# Substitutions in an antibody Fv against a bacterial GGDEF domain

A protein surface that mixes arginines, acidic side chains and exposed backbone poses a demanding chemical problem: a binder must complement its charges and replace the hydrogen bonds to water that it buries. Such a site, formed mostly by helices and loops, was presented by a GGDEF domain-containing protein from an Acidobacteriota bacterium. Every structure and binding outcome described here came from computation, not from experiment.

Target sequence: MLHESSERSCAIALQGRFGHAYTEDAFRYLLALERNRSARSGRAFLLLLVDLKEHTGIGVRIDPAAAAKIFSRLWGCLRETDSIGWYREERVAAALLPHVADPPRPDLCRRIRQRAGAALVDALPSPASQLLYVRVYQLQPRVKS

Starting Fv: VH: QVQLVQSGGGLVKPGGSLRLSCAASGFTSSNFMISWIRQAPGKGLEWVSDILTVTGDAEYADFVKGRLTISRDNVKNSMYLHMNSLRVEDTAVYYCARKRSAFDVWGQGTLVTVSA VL: EIVMTQSPGTLSLSPGETATLSCRASQMVRAWSLAWYQQRRGQAPRLLIYGGSKRHTDTPDRFRGSGSGTDFILTISRLEPEDFAVYYCQYRNFWSATFGQGTKLEIK

Predicted structure:
Amino acid sequence: MLHESSERSCAIALQGRFGHAYTEDAFRYLLALERNRSARSGRAFLLLLVDLKEHTGIGVRIDPAAAAKIFSRLWGCLRETDSIGWYREERVAAALLPHVADPPRPDLCRRIRQRAGAALVDALPSPASQLLYVRVYQLQPRVKS
Amino acid sequence: QVQLVQSGGGLVKPGGSLRLSCAASGFTSSNFMISWIRQAPGKGLEWVSDILTVTGDAEYADFVKGRLTISRDNVKNSMYLHMNSLRVEDTAVYYCARKRSAFDVWGQGTLVTVSA
Amino acid sequence: EIVMTQSPGTLSLSPGETATLSCRASQMVRAWSLAWYQQRRGQAPRLLIYGGSKRHTDTPDRFRGSGSGTDFILTISRLEPEDFAVYYCQYRNFWSATFGQGTKLEIK
Repeated sequence: MLHESSERSCAIALQGRFGHAYTEDAFRYLLALERNRSARSGRAFLLLLVDLKEHTGIGVRIDPAAAAKIFSRLWGCLRETDSIGWYREERVAAALLPHVADPPRPDLCRRIRQRAGAALVDALPSPASQLLYVRVYQLQPRVKS
Repeated sequence: QVQLVQSGGGLVKPGGSLRLSCAASGFTSSNFMISWIRQAPGKGLEWVSDILTVTGDAEYADFVKGRLTISRDNVKNSMYLHMNSLRVEDTAVYYCARKRSAFDVWGQGTLVTVSA
Repeated sequence: EIVMTQSPGTLSLSPGETATLSCRASQMVRAWSLAWYQQRRGQAPRLLIYGGSKRHTDTPDRFRGSGSGTDFILTISRLEPEDFAVYYCQYRNFWSATFGQGTKLEIK
């Protein structure tokens, strides 16, 4: 893979950890790295997604004010080793949770989704608060057998 | 107005049991967390447990596992801390508090004294 | 586990002065996980600052939170008589909540 600049890549990786969300490109790069680590270690990790959807299920743009509130709630609830940024720029906020117990707790995704939902329930004013959805996926390496 | 009103508590001998209550009023959403936090005489604040009120999902600090359990009654909008096998070191004021971005609503506190 | 250490343990000042209270985390933490509480004698704690620097409803603007990384500060300007109390910092995430041991602010 071609690197445009190691300084720029390093700066992008650092921006989201202390008050800046990772850009879509940076976050997807971190996600790819975690898939590779998971494949080697055999350990699962979590992907948490937050977006706004109308009743029809159509996604809504997350404007800068809404994004700031969503990210600040996630930054305040997740660990410092969890990566937070855009899965899709201005559409889907995300968090990457690499440190999952082995074996994972039963219902881990549901427990995290419910706690994230509670942390975000009043992040946005009504009616936007009713459009907010949280999904959590446990990602596993493929098991050969 | 959002309020948490506590009741229960009192004097109990080591090995005894008590139930503390925390009644919520003025809450418009059932999707929030309630925590129990204690404060031994002359000491600081210590987190004990929390519960997600909509589902009853609970977490506990390591030091109280197996002796203290938290539950809810959504009809009464109340949460309970069930205290068993009490020890002298459990003597403290016990607070319930709503957990949002921080603990933004607190009950008035309930004293539990464990002594022979 | 993250340990929160406050200093000083006791701070003696007069009304009108400025108090500076420190809170140190045992490892780097996000300011968004950091809150400050006030507890007056005989009362429940109350939230003052959340997100490291954001004032909670009804917190006077003389209360200011700052800091990042491992070092966080609560500054109380123009001390009023009701400000002489115990102050706690707190770190929290989905899995834990940890309070500092407190700083008692007492009248000189």

Numbering runs sequentially along each chain. Antibody residues are marked heavy or light, and all others belong to the target.

## Heavy D57S with light W32Q and F94L

The combination of heavy D57S with light W32Q and F94L was predicted to be neutral, leaving the parent sequence unchanged. Heavy Asp57 had formed salt bridges with Arg111 and Arg115, whereas serine hydrogen-bonded to Gln114. Light Gln32 hydrogen-bonded to Trp75 but lacked the tryptophan's packing against Gly19 and Ser72. Light Leu94 kept the backbone hydrogen bond to Cys77 and most of the phenylalanine's packing. Gains and losses may have cancelled.

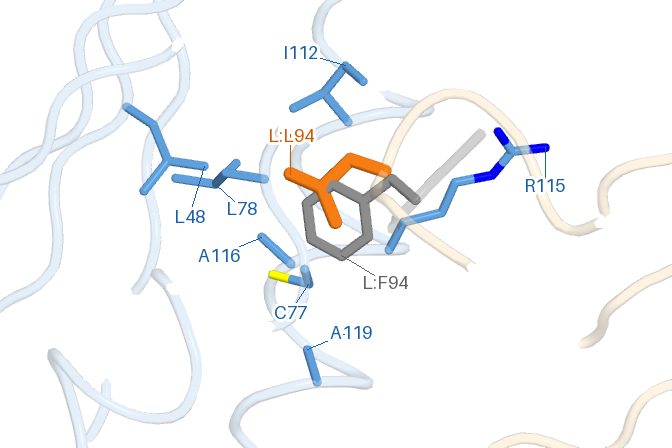
Light F94L near target Cys77, Leu78 and Arg115, with the old side chain gray, the new one orange and target residues blue. The close-ups each come from a single predicted structure, whose polar contacts are dashed; some don't hold up in repeat predictions, and the text doesn't count them.

## Heavy M33I with light V29I, W32P and W95D

Heavy M33I with light V29I, W32P and W95D was predicted to be severely damaging and was discarded. No reliable binding mode emerged. In the parent, heavy Met33 grazed Arg115, light Val29 lay against Glu80, light Trp32 against Trp75, and light Trp95 among Leu78, Leu97 and Ile112. Placing a carboxylate in that nonpolar patch was a plausible cause, as was proline's constraint on the loop.

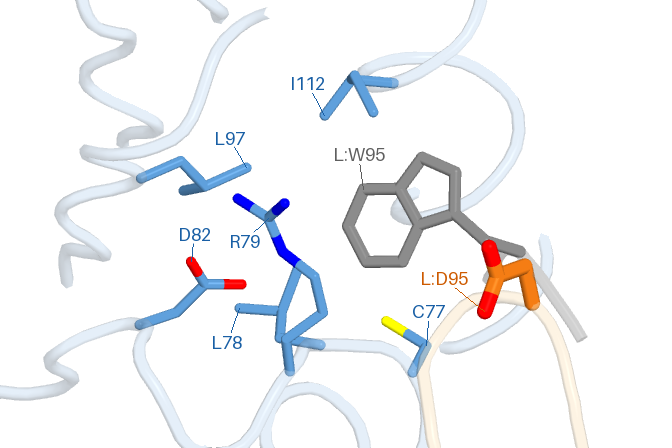
Light W95D near target Leu78, Leu97 and Ile112.

## Heavy F32L and R100G with light R30K and S33D

The predicted effect of heavy F32L and R100G with light R30K and S33D was strongly negative, and the parent stood. The complex could not be modelled with confidence. Heavy Phe32 had made no stable contact, but heavy Arg100 had paired with Asp122. Light Arg30 had hydrogen-bonded to the backbone of Leu78, Arg79 and Asp82, and light Ser33 to that of Trp75 and Gly76. Lysine offers fewer donors than arginine, and aspartate is a poor partner for carbonyl oxygens, so several losses may have compounded.

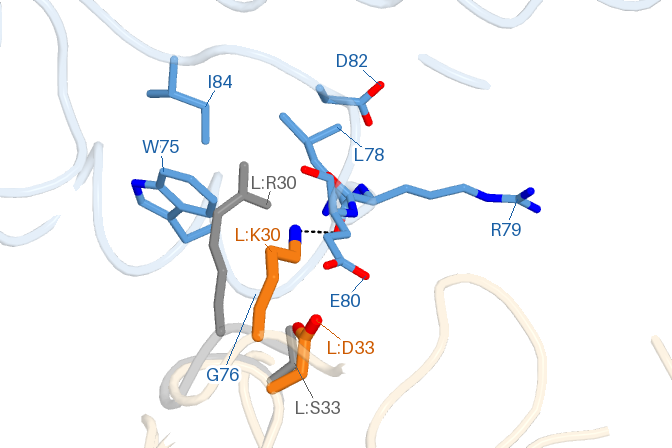
Light R30K and S33D near target Trp75, Gly76, Glu80 and Asp82.

## Light S33Y

On its own, light S33Y was predicted to weaken binding greatly and was rejected. The serine hydroxyl had sat directly against the backbone of Trp75 and Gly76, while the tyrosine variant had no dependable bound position. An aromatic ring probably could not fit so close to the helix.

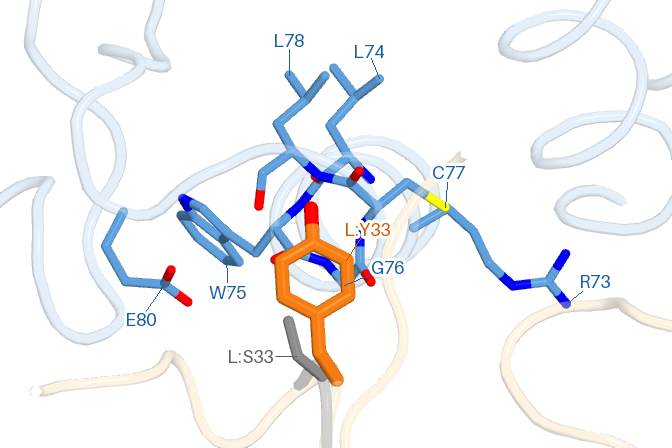
Light S33Y, overlaid on the parent's pose, near target Trp75 and Gly76.

## Heavy S101H

Heavy S101H was predicted to be tolerated without benefit, so serine stayed. In CDR-H3, it had only brushed Arg73, and histidine made no lasting contact. Apparently neither contributed much.

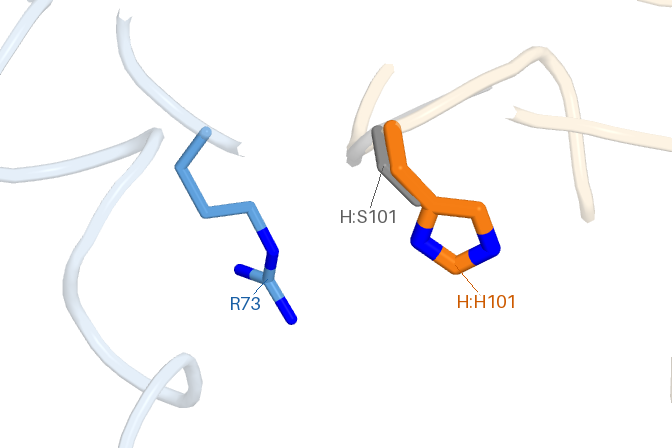
Heavy S101H near target Arg73.

## Heavy S29Y and D57E with light R30I and S33T

A variant carrying heavy S29Y and D57E with light R30I and S33T was predicted to be highly deleterious and was dropped. Its placement on the target was uncertain. Heavy Ser29 had lain at the margin near Val121, and heavy Glu57 lengthened an acid that had paired with Arg111 and Arg115. Light Ile30 could not supply arginine's side-chain hydrogen bonds, and light Thr33 added bulk beside Gly76. No one substitution could be blamed.

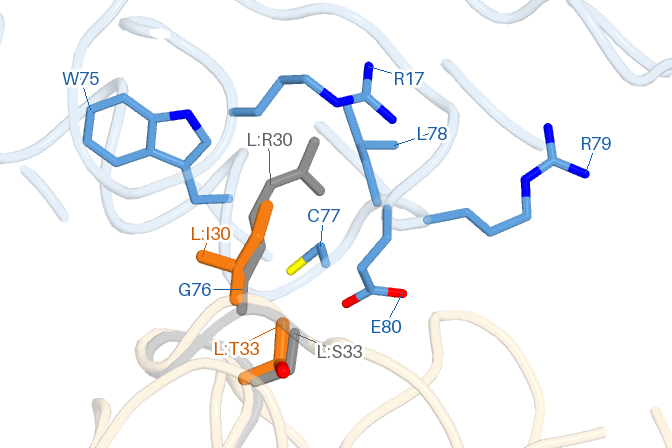
Light R30I and S33T, overlaid on the parent's pose, near target Trp75, Gly76 and Glu80.

## Light R92Q

Light R92Q was predicted to strengthen binding, and this variant became the parent sequence. The CDR-L3 arginine had hydrogen-bonded to the Gly76 backbone, which glutamine only skimmed, and light Asn93 lost its packing on Cys77. These contacts did not explain the gain. Removing a positive charge near an arginine-rich surface may have eased repulsion.

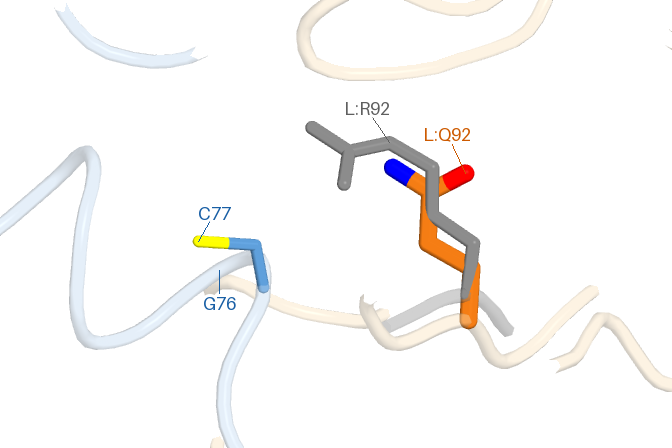
Light R92Q near target Gly76 and Cys77.

## Heavy F32Y and A58T with light V29I and F94L

Together, heavy F32Y and A58T with light V29I and F94L were predicted to be advantageous, and all were carried forward. Heavy residue 58, previously in marginal contact, now hydrogen-bonded to Arg111 through its backbone, while heavy residue 32 stayed clear of the target. Light Ile29 touched Glu80 less than valine had. Light Leu94 lost contact with Ala119 but preserved the backbone bonds to Cys77 and Arg115, suggesting that an aromatic ring was unnecessary there. Light Trp32 and Ser33 gained hydrogen bonds to Ser72 and Gly76, respectively, so the benefit may have been distributed.

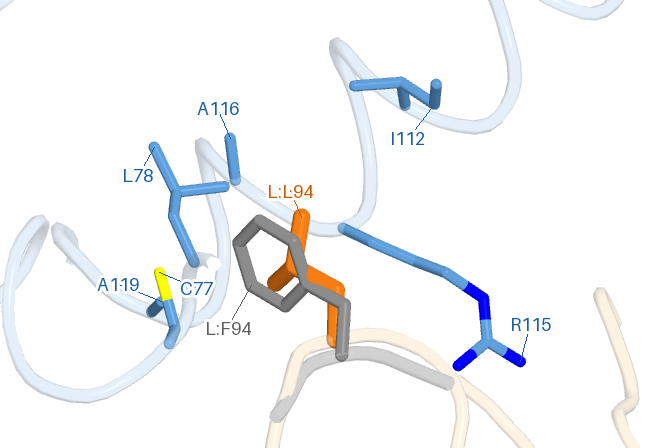
Light F94L near target Cys77, Leu78, Arg115 and Ala119.

## Heavy D57S with light R30W, W32T and Y91Q

For heavy D57S with light R30W, W32T and Y91Q, the predicted effect was sharply negative, and none was kept. No convincing complex formed in the model. Light Tyr91 had scarcely reached Arg79, but light Arg30 had gripped the loop around Glu80, and light Trp32 had covered Ser72 and Trp75. Heavy D57S removed an arginine-pairing acid, yet had appeared in a neutral variant, making the CDR-L1 substitutions likelier causes.

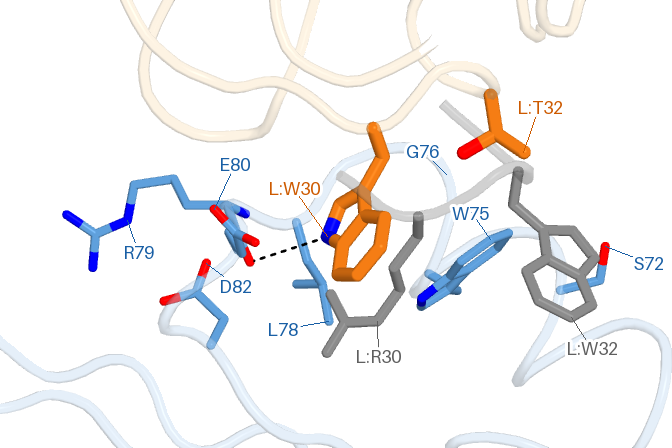
Light R30W and W32T near target Ser72, Trp75 and Glu80.

## Heavy V54S, S101P and A102G

Heavy V54S, S101P and A102G were jointly predicted to be beneficial and entered the parent sequence. Heavy Pro101 packed against Arg73, which serine had only brushed, while heavy positions 54 and 102 made no persistent contact before or after. Heavy Leu52 gained packing on Arg115, and light Trp95 on Leu108. The proline and glycine may have reshaped CDR-H3 favorably, although heavy Arg100 now approached the like-charged Arg73 and light Trp32 lost its bond to Ser72.

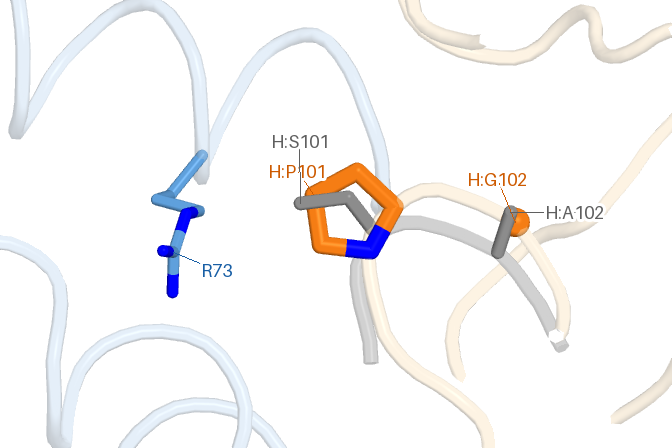
Heavy S101P and A102G near target Arg73.

## Heavy N31S and T55S with light R30I and K54R

Heavy N31S and T55S with light R30I and K54R were predicted to weaken binding and were not adopted. Light Ile30 still packed against Trp75 and Glu80 but lost the bonds to the Arg79 and Asp82 backbone, a likely cost. Heavy Ser31 largely withdrew from Ala118 and Val121, and heavy Ser55 traded packing on Gln114 for a hydrogen bond. Light position 54 stayed outside the interface.

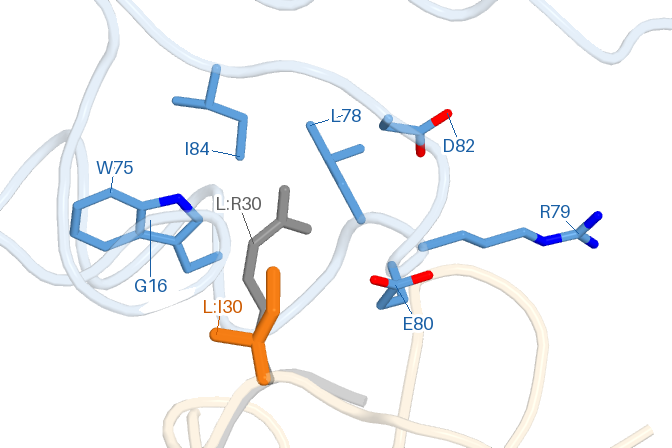
Light R30I near target Trp75, Arg79, Glu80 and Asp82.

## Heavy P101G with light S33T and Y91R

The predicted effect of heavy P101G with light S33T and Y91R was negative, so the parent was retained. Light Arg91 formed a salt bridge with Glu80, where tyrosine had merely grazed Arg79. However, heavy Gly101 lost the packing on Arg73, and light Thr33 rested against Gly76 without serine's hydrogen bonds. These losses seemingly outweighed the new ion pair.

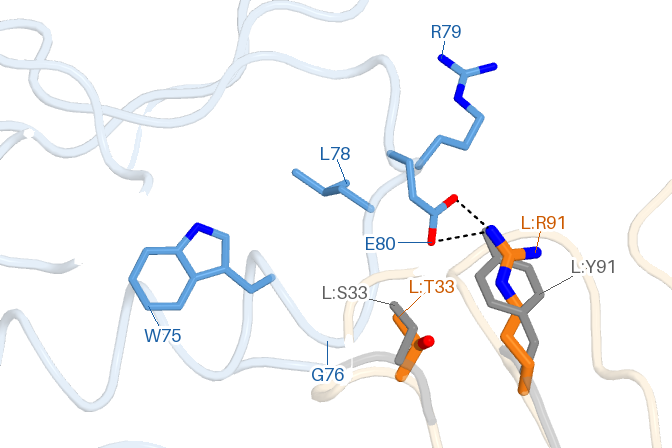
Light S33T and Y91R near target Trp75, Gly76 and Glu80.

## Heavy D50G, T55S and P101G with light S33Y

Combining heavy D50G, T55S and P101G with light S33Y was predicted to be very damaging, and the variant was set aside. Its binding mode was unresolved. The glycines removed side chains that had paired with Arg115 and packed on Arg73, and heavy Ser55 shortened one lying against Gln114. Light S33Y had been disruptive alone and could have sufficed here.

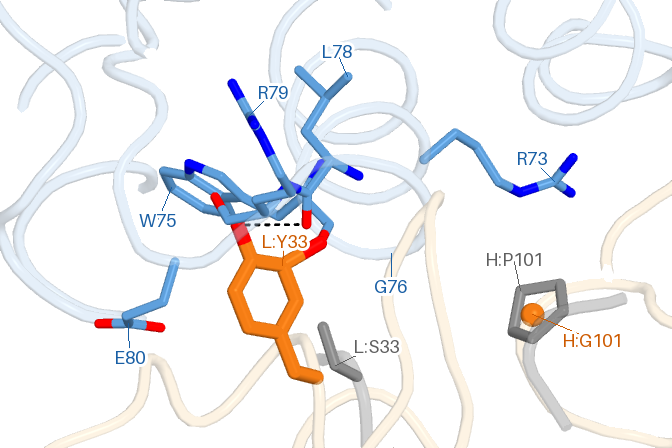
Light S33Y and heavy P101G near target Arg73, Trp75 and Gly76.

## Light R30G

Light R30G alone was predicted to be deleterious, and arginine was kept. Glycine made a backbone hydrogen bond to Glu80 but lost the packing on Trp75 and Glu80 and the bonds to Arg79 and Asp82. Heavy Glu59 also lost its salt bridge with Arg105, and light Ser33 its bond to Gly76, suggesting that the arginine helped seat the whole Fv.

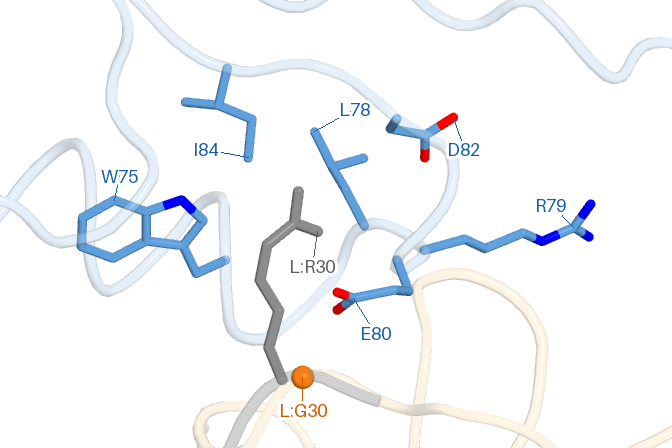
Light R30G near target Trp75, Arg79, Glu80 and Asp82.

## What the predictions favored

The best design carried heavy F32Y, V54S, A58T, S101P and A102G with light V29I, R92Q and F94L. It had a confidently modelled interface and was predicted to bind far better than the starting Fv.

Final Fv: VH: QVQLVQSGGGLVKPGGSLRLSCAASGFTSSNYMISWIRQAPGKGLEWVSDILTSTGDTEYADFVKGRLTISRDNVKNSMYLHMNSLRVEDTAVYYCARKRPGFDVWGQGTLVTVSA VL: EIVMTQSPGTLSLSPGETATLSCRASQMIRAWSLAWYQQRRGQAPRLLIYGGSKRHTDTPDRFRGSGSGTDFILTISRLEPEDFAVYYCQYQNLWSATFGQGTKLEIK

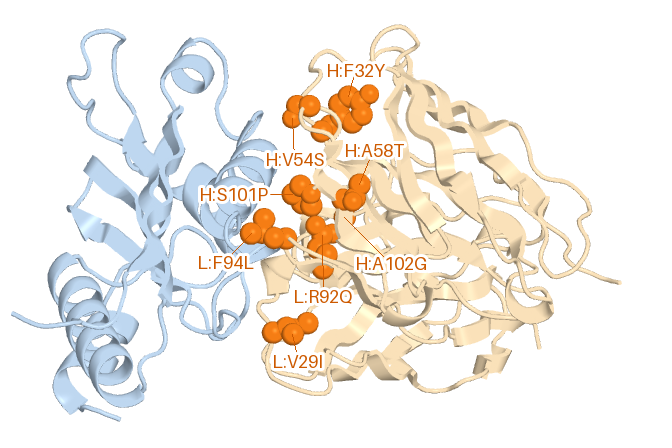
The final complex, with the target pale blue, the Fv pale orange and side chains that differ from the start as orange spheres.

The predictions favored recognition of the target's backbone from Trp75 to Asp82: a long hydrogen-bond donor at light Arg30, a small hydroxyl at light Ser33, and backbone pairing from light position 94, where leucine sufficed. Light Trp32 and Trp95 supplied broad packing surfaces, and heavy Pro101 lay against Arg73. Acidic heavy Asp50, Asp57 and Glu59 complemented the cluster of Arg105, Arg111 and Arg115, while heavy Arg100 paired with Asp122, although none of these was tested alone.

Single substitutions argued against bulk at light position 33, removing the side chain at light position 30, and keeping arginine rather than glutamine at light position 92. Less certainly, the predictions also disfavored a charge in the nonpolar patch occupied by light Trp95.